A small serine, set between a leucine and a pair of arginines at the end of a helix, marks the site considered here on the regulatory protein RecX from Aestuariibacter. Histidines, threonines and further basic residues make up much of the surrounding surface.

The target sequence is: MSESPSENDRKIITHAITHLLSRREHSQKELLQKLLAKGHSQALCEEQIEKFVERNIQSNLRFAESLIRSKVSKGQGELRALNALREHGVSDNDIQTAMYEVAPDWFALASQVRQKKYGANIPDDWSTKQKQSRFLQYRGFTLEQIRFAFQRES

The starting design, an 80-residue minibinder, is: DDEEIIDEAIKLLENFDDEDFDSLKEKLREILDKYDDDDFEAIKEILDGISDDDEDAKAQMKRLLELFARMAKAEMKAQQ

Predicted complex (target, then binder):
């Protein structure tokens, strides 16, 4: 007997989720948004996503770890990582666990990002320091991390 | 059987960085060919589409193998 329309739709949704996860980790929210944009039924999408969650094939924790690593590789700071994770609906517990597991050195990263953009010299004048600080702030570093980025290496 | 196939996948993951692209693709394809399940058909299709020319092709295969291992473990658990 031929498959029902619902059985066919579930297979298509399962294939789409598998394809998305094969490229990188995705949050549950991101999977749902991408599947809805393709025109799939919300009820069927939620059903299939839940099966992937129960099977540990999709994981918001692994997504968070991957996102943190990506932010570090792009020279983006802790505040940008936190904001992105919260926008994806990642729980505070998963965020905390991911930060612990990845253990990014945000202070060293802020220093590296400053030196790459402006060179190793620490500016003397207030105006230049403020310009560099605004750039690091825009990149998502905390004030403590920015202060560290202006410290001389001994 | 399913336990042996999963063990092969785990061993391939443990040695993944030491293997070249062609060896990995062949070994992963052999593992996947042992399954005749709709859930794994998508993985077979994705594997066939990965080319050595692709940026991060080896990283894509590693993610695909990890995905397969999770799906295979979940299927084995459901049968117990």
């Amino acid at each position: 007997m031929s498959e029902s329309p619902s059985e066919n739709d579930r297979k298509i949704i399962t294939h789409a989720i598998t394809h998305l996860l094969s490229r990188r980790e995705h949050s549950q929210k991101e999977l749902l948004q991408k599947l809805l944009a393709k025109g799939h039924s919300q009820a069927l999408c939620e059903e299939q996503i839940e099966k992937f969650v129960e099977r540990n094939i999709q994981s918001n924790l692994r997504f968070a770890e991957s996102l943190i690593r990506s932010k570090v590789s792009k020279g983006q700071g802790e505040l940008r990582a936190l904001n992105a994770l919260r926008e994806h609906g990642v729980s505070d517990n998963d965020i905390q666990t991911a930060m612990y597991e990845v253990a990014p050195d945000w202070f060293a990263l802020a220093s590296q990002v400053r030196q790459k953009k402006y060179g190793a010299n620490i500016p003397d004048d207030w105006s230049t320091k403020q310009k560099q600080s605004r750039f690091l702030q825009y990149r998502g570093f905390t004030l403590e991390q920015i202060r560290f980025a202006f410290q001389r290496e001994s | 059987d399913d336990e042996e196939i999963i063990d092969e996948a785990i061993k391939l993951l443990e040695n993944f960085d030491d293997e070249d692209f062609d060896s990995l693709k062949e070994k992963l394809r052999e593992i996947l060919d042992k399954y005749d399940d709709d859930d794994f058909e998508a993985i077979k299709e994705i594997l066939d589409g990965i080319s050595d020319d692709d940026e991060d092709a080896k990283a894509q295969m590693k993610r695909l193998l990890e995905l397969f291992a999770r799906m295979a473990k979940a299927e084995m658990k459901a049968q117990q």

All structures and binding effects described here are computed, and however plausible, none has been measured.

The binder meets RecX with its third and fourth helices. On the third, Asp38 and Asp39 form salt bridges with target Lys11 and Arg55, while Ala42 and Ile46 lie along the target helix running from His15 to Ser22. On the fourth, Arg63 and Leu67 gather around target Ser22, and Arg70, Met71 and Ala74 cover a patch formed by target Arg55, Ile57 and Arg62. Each trial makes one substitution in the baseline, the best design so far.

The first trial changes arginine 70 to proline, which is expected to reduce affinity greatly. Arg70 lies against target Ile57 and Arg62, despite sharing the charge of the latter. With proline, no reliable bound arrangement emerges. Proline removes the long side chain and also disrupts helical hydrogen bonding, and either could be responsible.

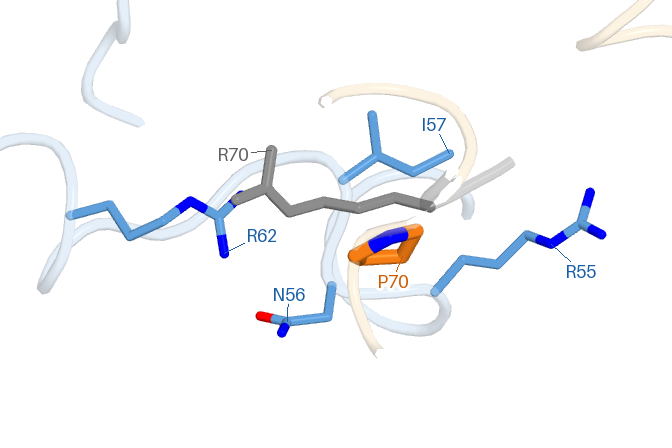
Arginine 70 to proline, with the old side chain in gray, the new one in orange, and target Arg55, Asn56, Ile57 and Arg62 in blue. Here and below, any dashes link polar atoms that lie close in one sampled model; the text follows the consensus of the predictions, so the two can differ.

Changing glutamate 45 to tyrosine leaves the rank about the same. The glutamate only grazes target His15, and the tyrosine finds no lasting partner. Elsewhere, binder Asp56 gains a salt bridge to target Arg23 while binder Asp38 loses its own to target Lys11, among other shifts with little net effect.

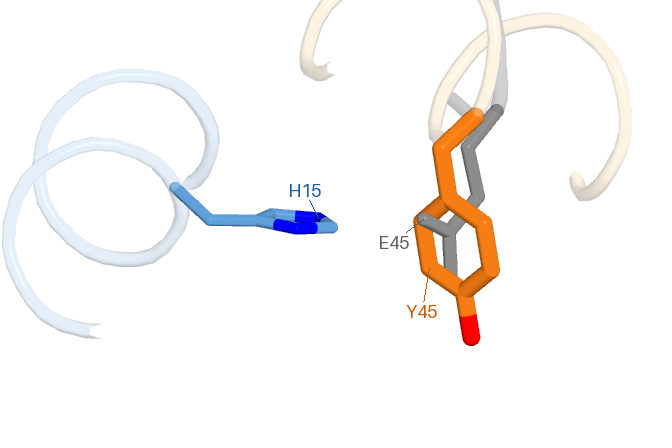
Glutamate 45 to tyrosine, beside target His15.

With arginine 63 to glutamine, predicted affinity is essentially unchanged. The arginine hydrogen-bonds to the backbone of target Ser22 and Arg23. Glutamine bonds to the backbone of target Leu21 instead and rests against Ser22, Arg23 and Arg24. Helix ends expose backbone groups that various polar side chains can satisfy, which may be why the charge is dispensable.

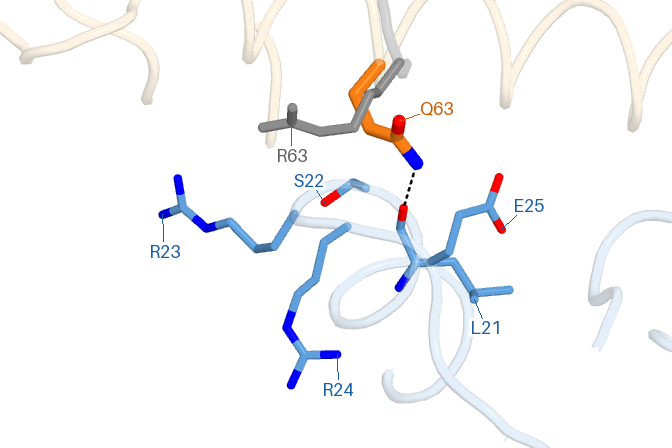
Arginine 63 to glutamine, with target residues Leu21 through Glu25.

Isoleucine 46 to tyrosine gives a poorer predicted binder. The isoleucine sits on target Thr18, His19 and Ser22, whereas the longer ring leaves Thr18 and His19 for Ser22 and Arg23. Nearby binder residues pick up contacts, but apparently too little to replace the fit of the compact side chain.

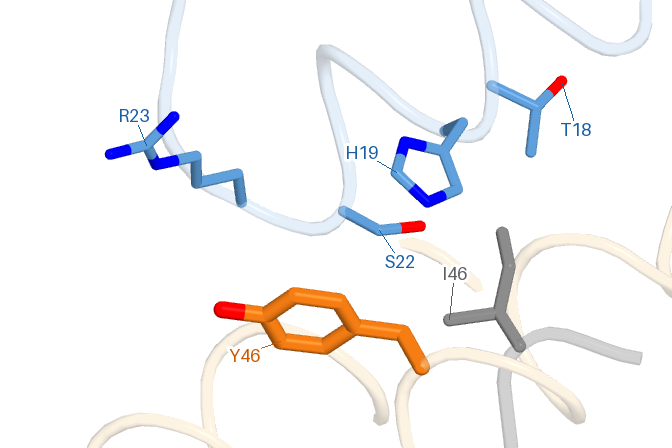
Isoleucine 46 to tyrosine, with target Thr18, His19, Ser22 and Arg23.

The next trial, aspartate 33 to asparagine, ranks level with the baseline. This position is on the binder's second helix, and neither residue keeps contact with RecX. Binder Arg63 gains a hydrogen bond to the backbone of target Leu21, without evident benefit.

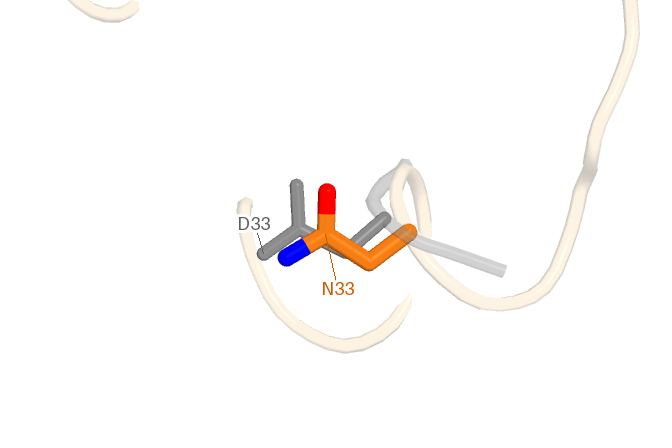
Aspartate 33 to asparagine, with no target residue near enough to be drawn.

The substitution of isoleucine 46 to leucine is expected to reduce affinity. Leucine keeps target Thr18 and His19 but loses Ser22. That loss is an incomplete explanation, since Ile46 also leaves Ser22 in the Tyr45 variant at no apparent cost. The two residues are isomers, so the position seems sensitive to where the side chain branches.

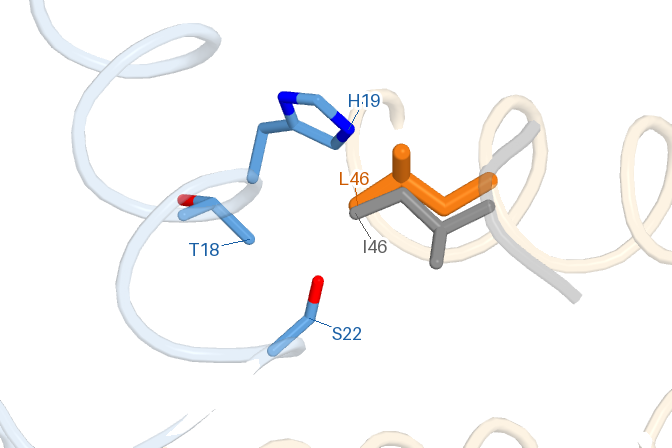
Isoleucine 46 to leucine, with target Thr18, His19 and Ser22.

When the substitution is arginine 70 to serine, the design is expected to be a far weaker binder. As with proline, the complex cannot be modelled with confidence, so proline's peculiar backbone is unlikely to be the whole story. Both replacements are short, suggesting that the reach of arginine across target Ile57 and Arg62 outweighs any repulsion between like charges.

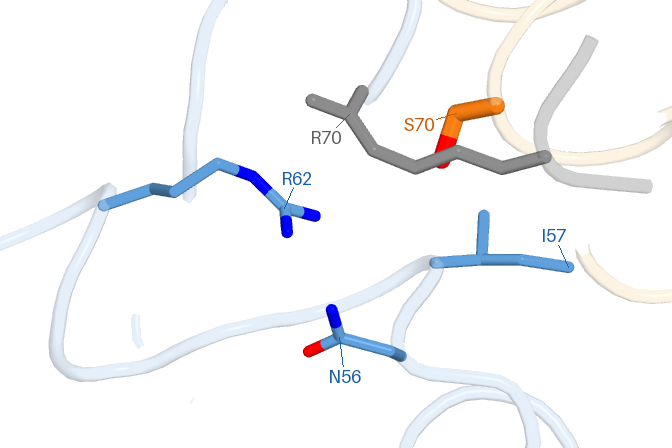
Arginine 70 to serine, with target Asn56, Ile57 and Arg62.

Aspartate 38 to asparagine makes little difference to predicted affinity. The salt bridge to target Lys11 gives way to a glancing contact, and binder Arg63 moves a backbone hydrogen bond from target Arg23 to Leu21. Ion pairs at the edge of an interface compete with water, and this one seems to contribute little.

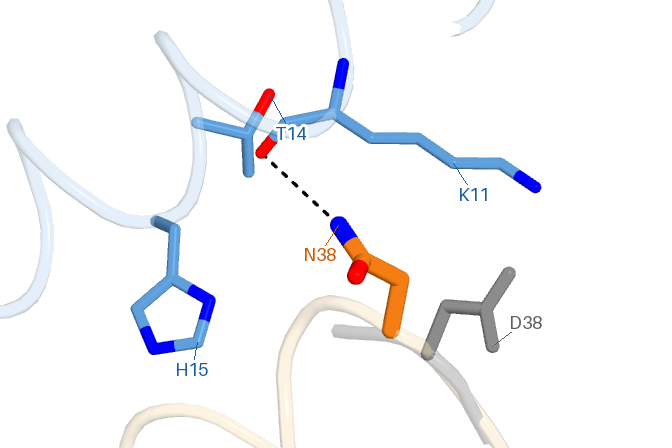
Aspartate 38 to asparagine, with target Lys11, Thr14 and His15.

A design carrying aspartate 38 to glutamine also ranks about even with the baseline. The longer amide leans on target Lys11 without forming a salt bridge. Both neutral replacements thus indicate that this position does not need its charge.

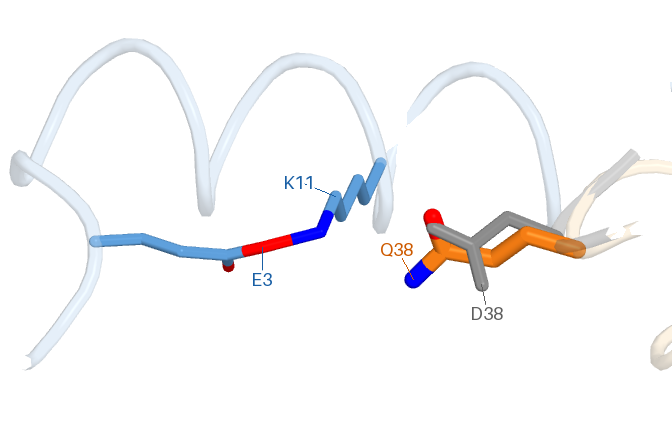
Aspartate 38 to glutamine, with target Glu3 and Lys11.

Leucine 67 to phenylalanine ranks lower. The ring retains the leucine's contacts with target Thr18, Leu21 and Ser22 and adds Ile57. However, binder Ile46 comes away from Thr18 and Ser22, and binder Arg63 shifts toward target Glu25, forming a salt bridge. The extra bulk plausibly disturbs the packing around it.

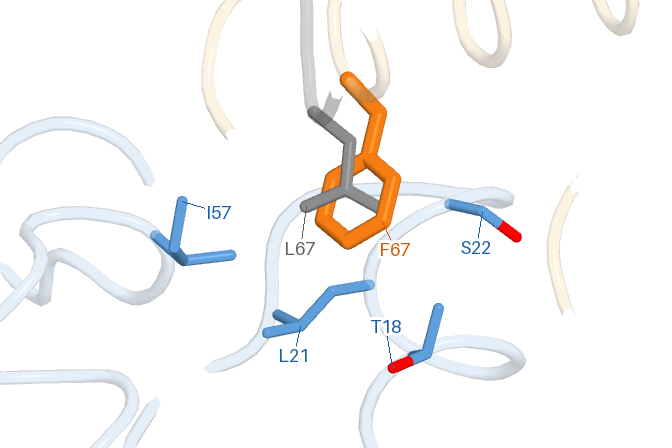
Leucine 67 to phenylalanine, with target Thr18, Leu21, Ser22 and Ile57.

Changing isoleucine 43 to leucine is expected to enhance affinity, and this design becomes the baseline. Isoleucine scarcely reaches target Thr18, whereas leucine, which branches farther from the backbone, settles against it. Binder Arg63 also trades target Arg23 for a bond to the Leu21 backbone and a salt bridge to Glu25. Both appear in the lower-ranked Phe67 variant too, so the closer fit at Thr18 is the likelier source of the gain.

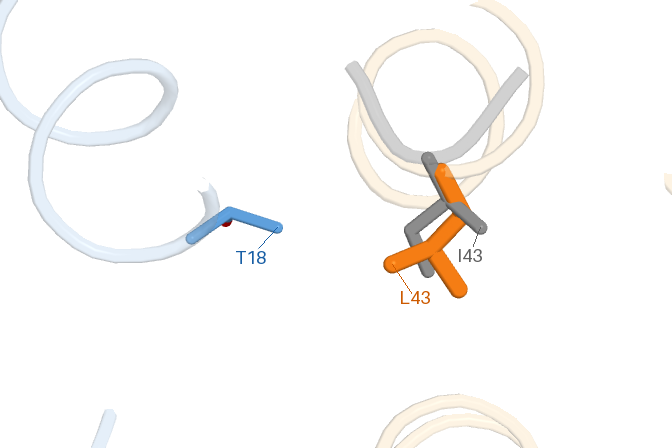
Isoleucine 43 to leucine, beside target Thr18.

On the Leu43 baseline, leucine 67 to tyrosine yields a much poorer predicted binder. Leucine here rests on target Leu21 and Ser22, while the tyrosine variant has no dependable placement on RecX. Together with phenylalanine, this suggests too little room for an aromatic ring. Burying a hydroxyl may add to the cost, although the two trials start from different baselines.

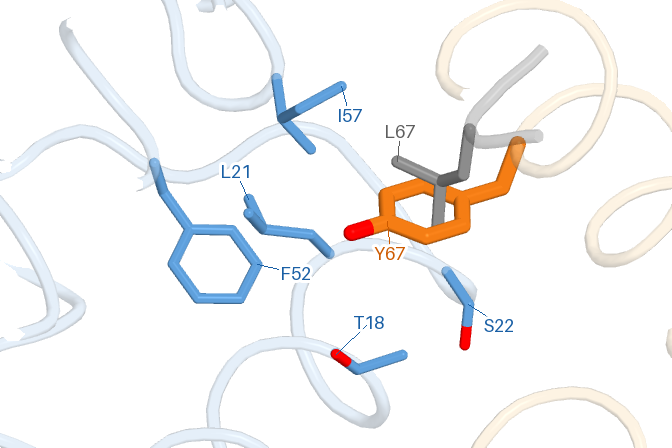
Leucine 67 to tyrosine, with target Thr18, Leu21, Ser22, Phe52 and Ile57.

Aspartate 39 to asparagine is expected to make a weaker binder. The salt bridge to target Arg55 dwindles to a faint contact, and a new bond from binder Arg63 to the backbone of target Arg24 does not compensate. Because the two side chains are nearly the same shape, charge probably matters here as it does not at position 38.

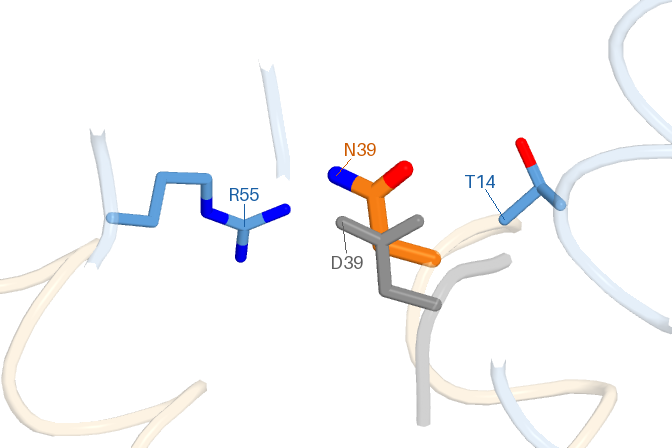
Aspartate 39 to asparagine, with target Thr14 and Arg55.

The rank hardly moves with arginine 63 to tyrosine. The arginine's salt bridge to target Glu25 goes, but tyrosine lies along the end of the target helix and hydrogen-bonds to the backbone of Leu21, Arg24 and Glu25. Meanwhile, binder Asp38 and Asp39 both lose their salt bridges. Gains near the helix end may simply be cancelled by these more distant losses.

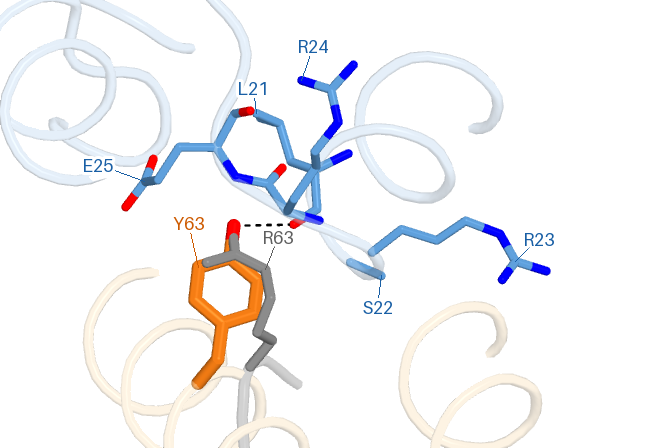
Arginine 63 to tyrosine, with target residues Leu21 through Glu25.

Glutamine 60 to tryptophan gives a better predicted binder and joins Leu43 in the baseline. The glutamine, on the fourth helix, touches and hydrogen-bonds to target Arg23. Tryptophan spreads over target His19, Ser22 and Arg23 and hydrogen-bonds to Ser22. A broad ring suits histidine and arginine neighbors, and the added coverage probably explains the gain, which comes even as binder Asp38 loses its salt bridge to target Lys11.

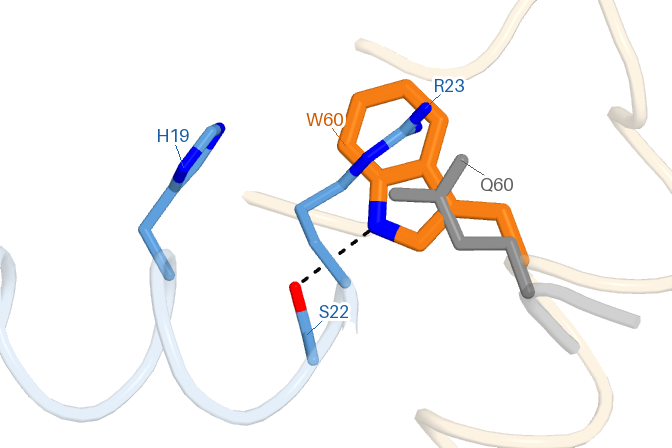
Glutamine 60 to tryptophan, with target His19, Ser22 and Arg23.

Isoleucine 46 to glutamate ranks far lower. Glutamate forms a hydrogen bond to target His19 and a salt bridge to Arg23, but gives up the isoleucine's contact with Thr18. These polar gains presumably cannot repay the lost nonpolar packing and the cost of drawing a charge out of water. As with tyrosine and leucine, the result points to a close fit for isoleucine.

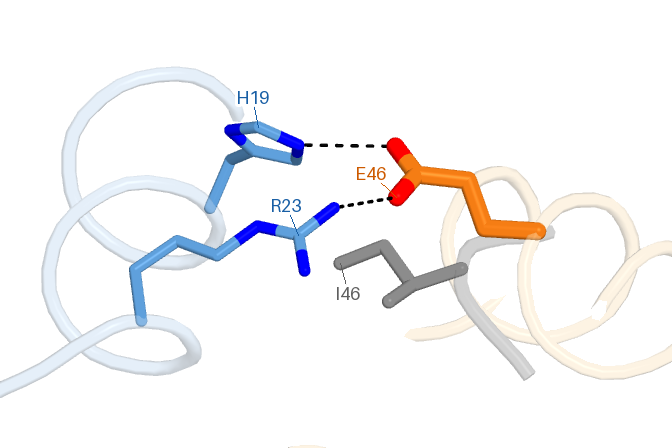
Isoleucine 46 to glutamate, with the old binder laid onto the new pose and target His19 and Arg23 shown.

The best design overall carries isoleucine 43 to leucine and glutamine 60 to tryptophan. It ranks far higher than the starting design, and its interface is predicted with confidence.

Its sequence is: DDEEIIDEAIKLLENFDDEDFDSLKEKLREILDKYDDDDFEALKEILDGISDDDEDAKAWMKRLLELFARMAKAEMKAQQ

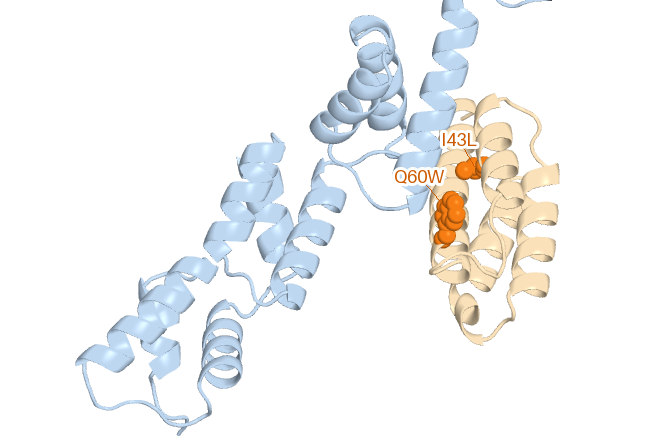
The final complex, with the target in pale blue, the binder in pale orange, and the substituted Leu43 and Trp60 side chains as orange spheres.

For this target, the predictions favor closely fitted nonpolar side chains along the helix from Thr18 to Ser22. On the binder, that means leucine at 43 against target Thr18, isoleucine at 46 against Thr18 and His19, and leucine at 67 against Leu21 and Ser22. A large ring is favored at 60, where tryptophan covers target His19, Ser22 and Arg23. Beside this core, the predictions favor aspartate at 39, paired with target Arg55, and a long arginine at 70 across target Ile57 and Arg62. Binder Ala42, Met71 and Ala74 also line the interface, though their importance is untested.

Binder position 63 accepts arginine, glutamine or tyrosine, each of which hydrogen-bonds to the target backbone, and positions 33, 38 and 45 tolerate the replacements tried. The predictions argue against aromatic rings at 67, proline or a short side chain at 70, a neutral amide at 39, and any reshaping or charging of the side chain at 46, even when it brings a new salt bridge.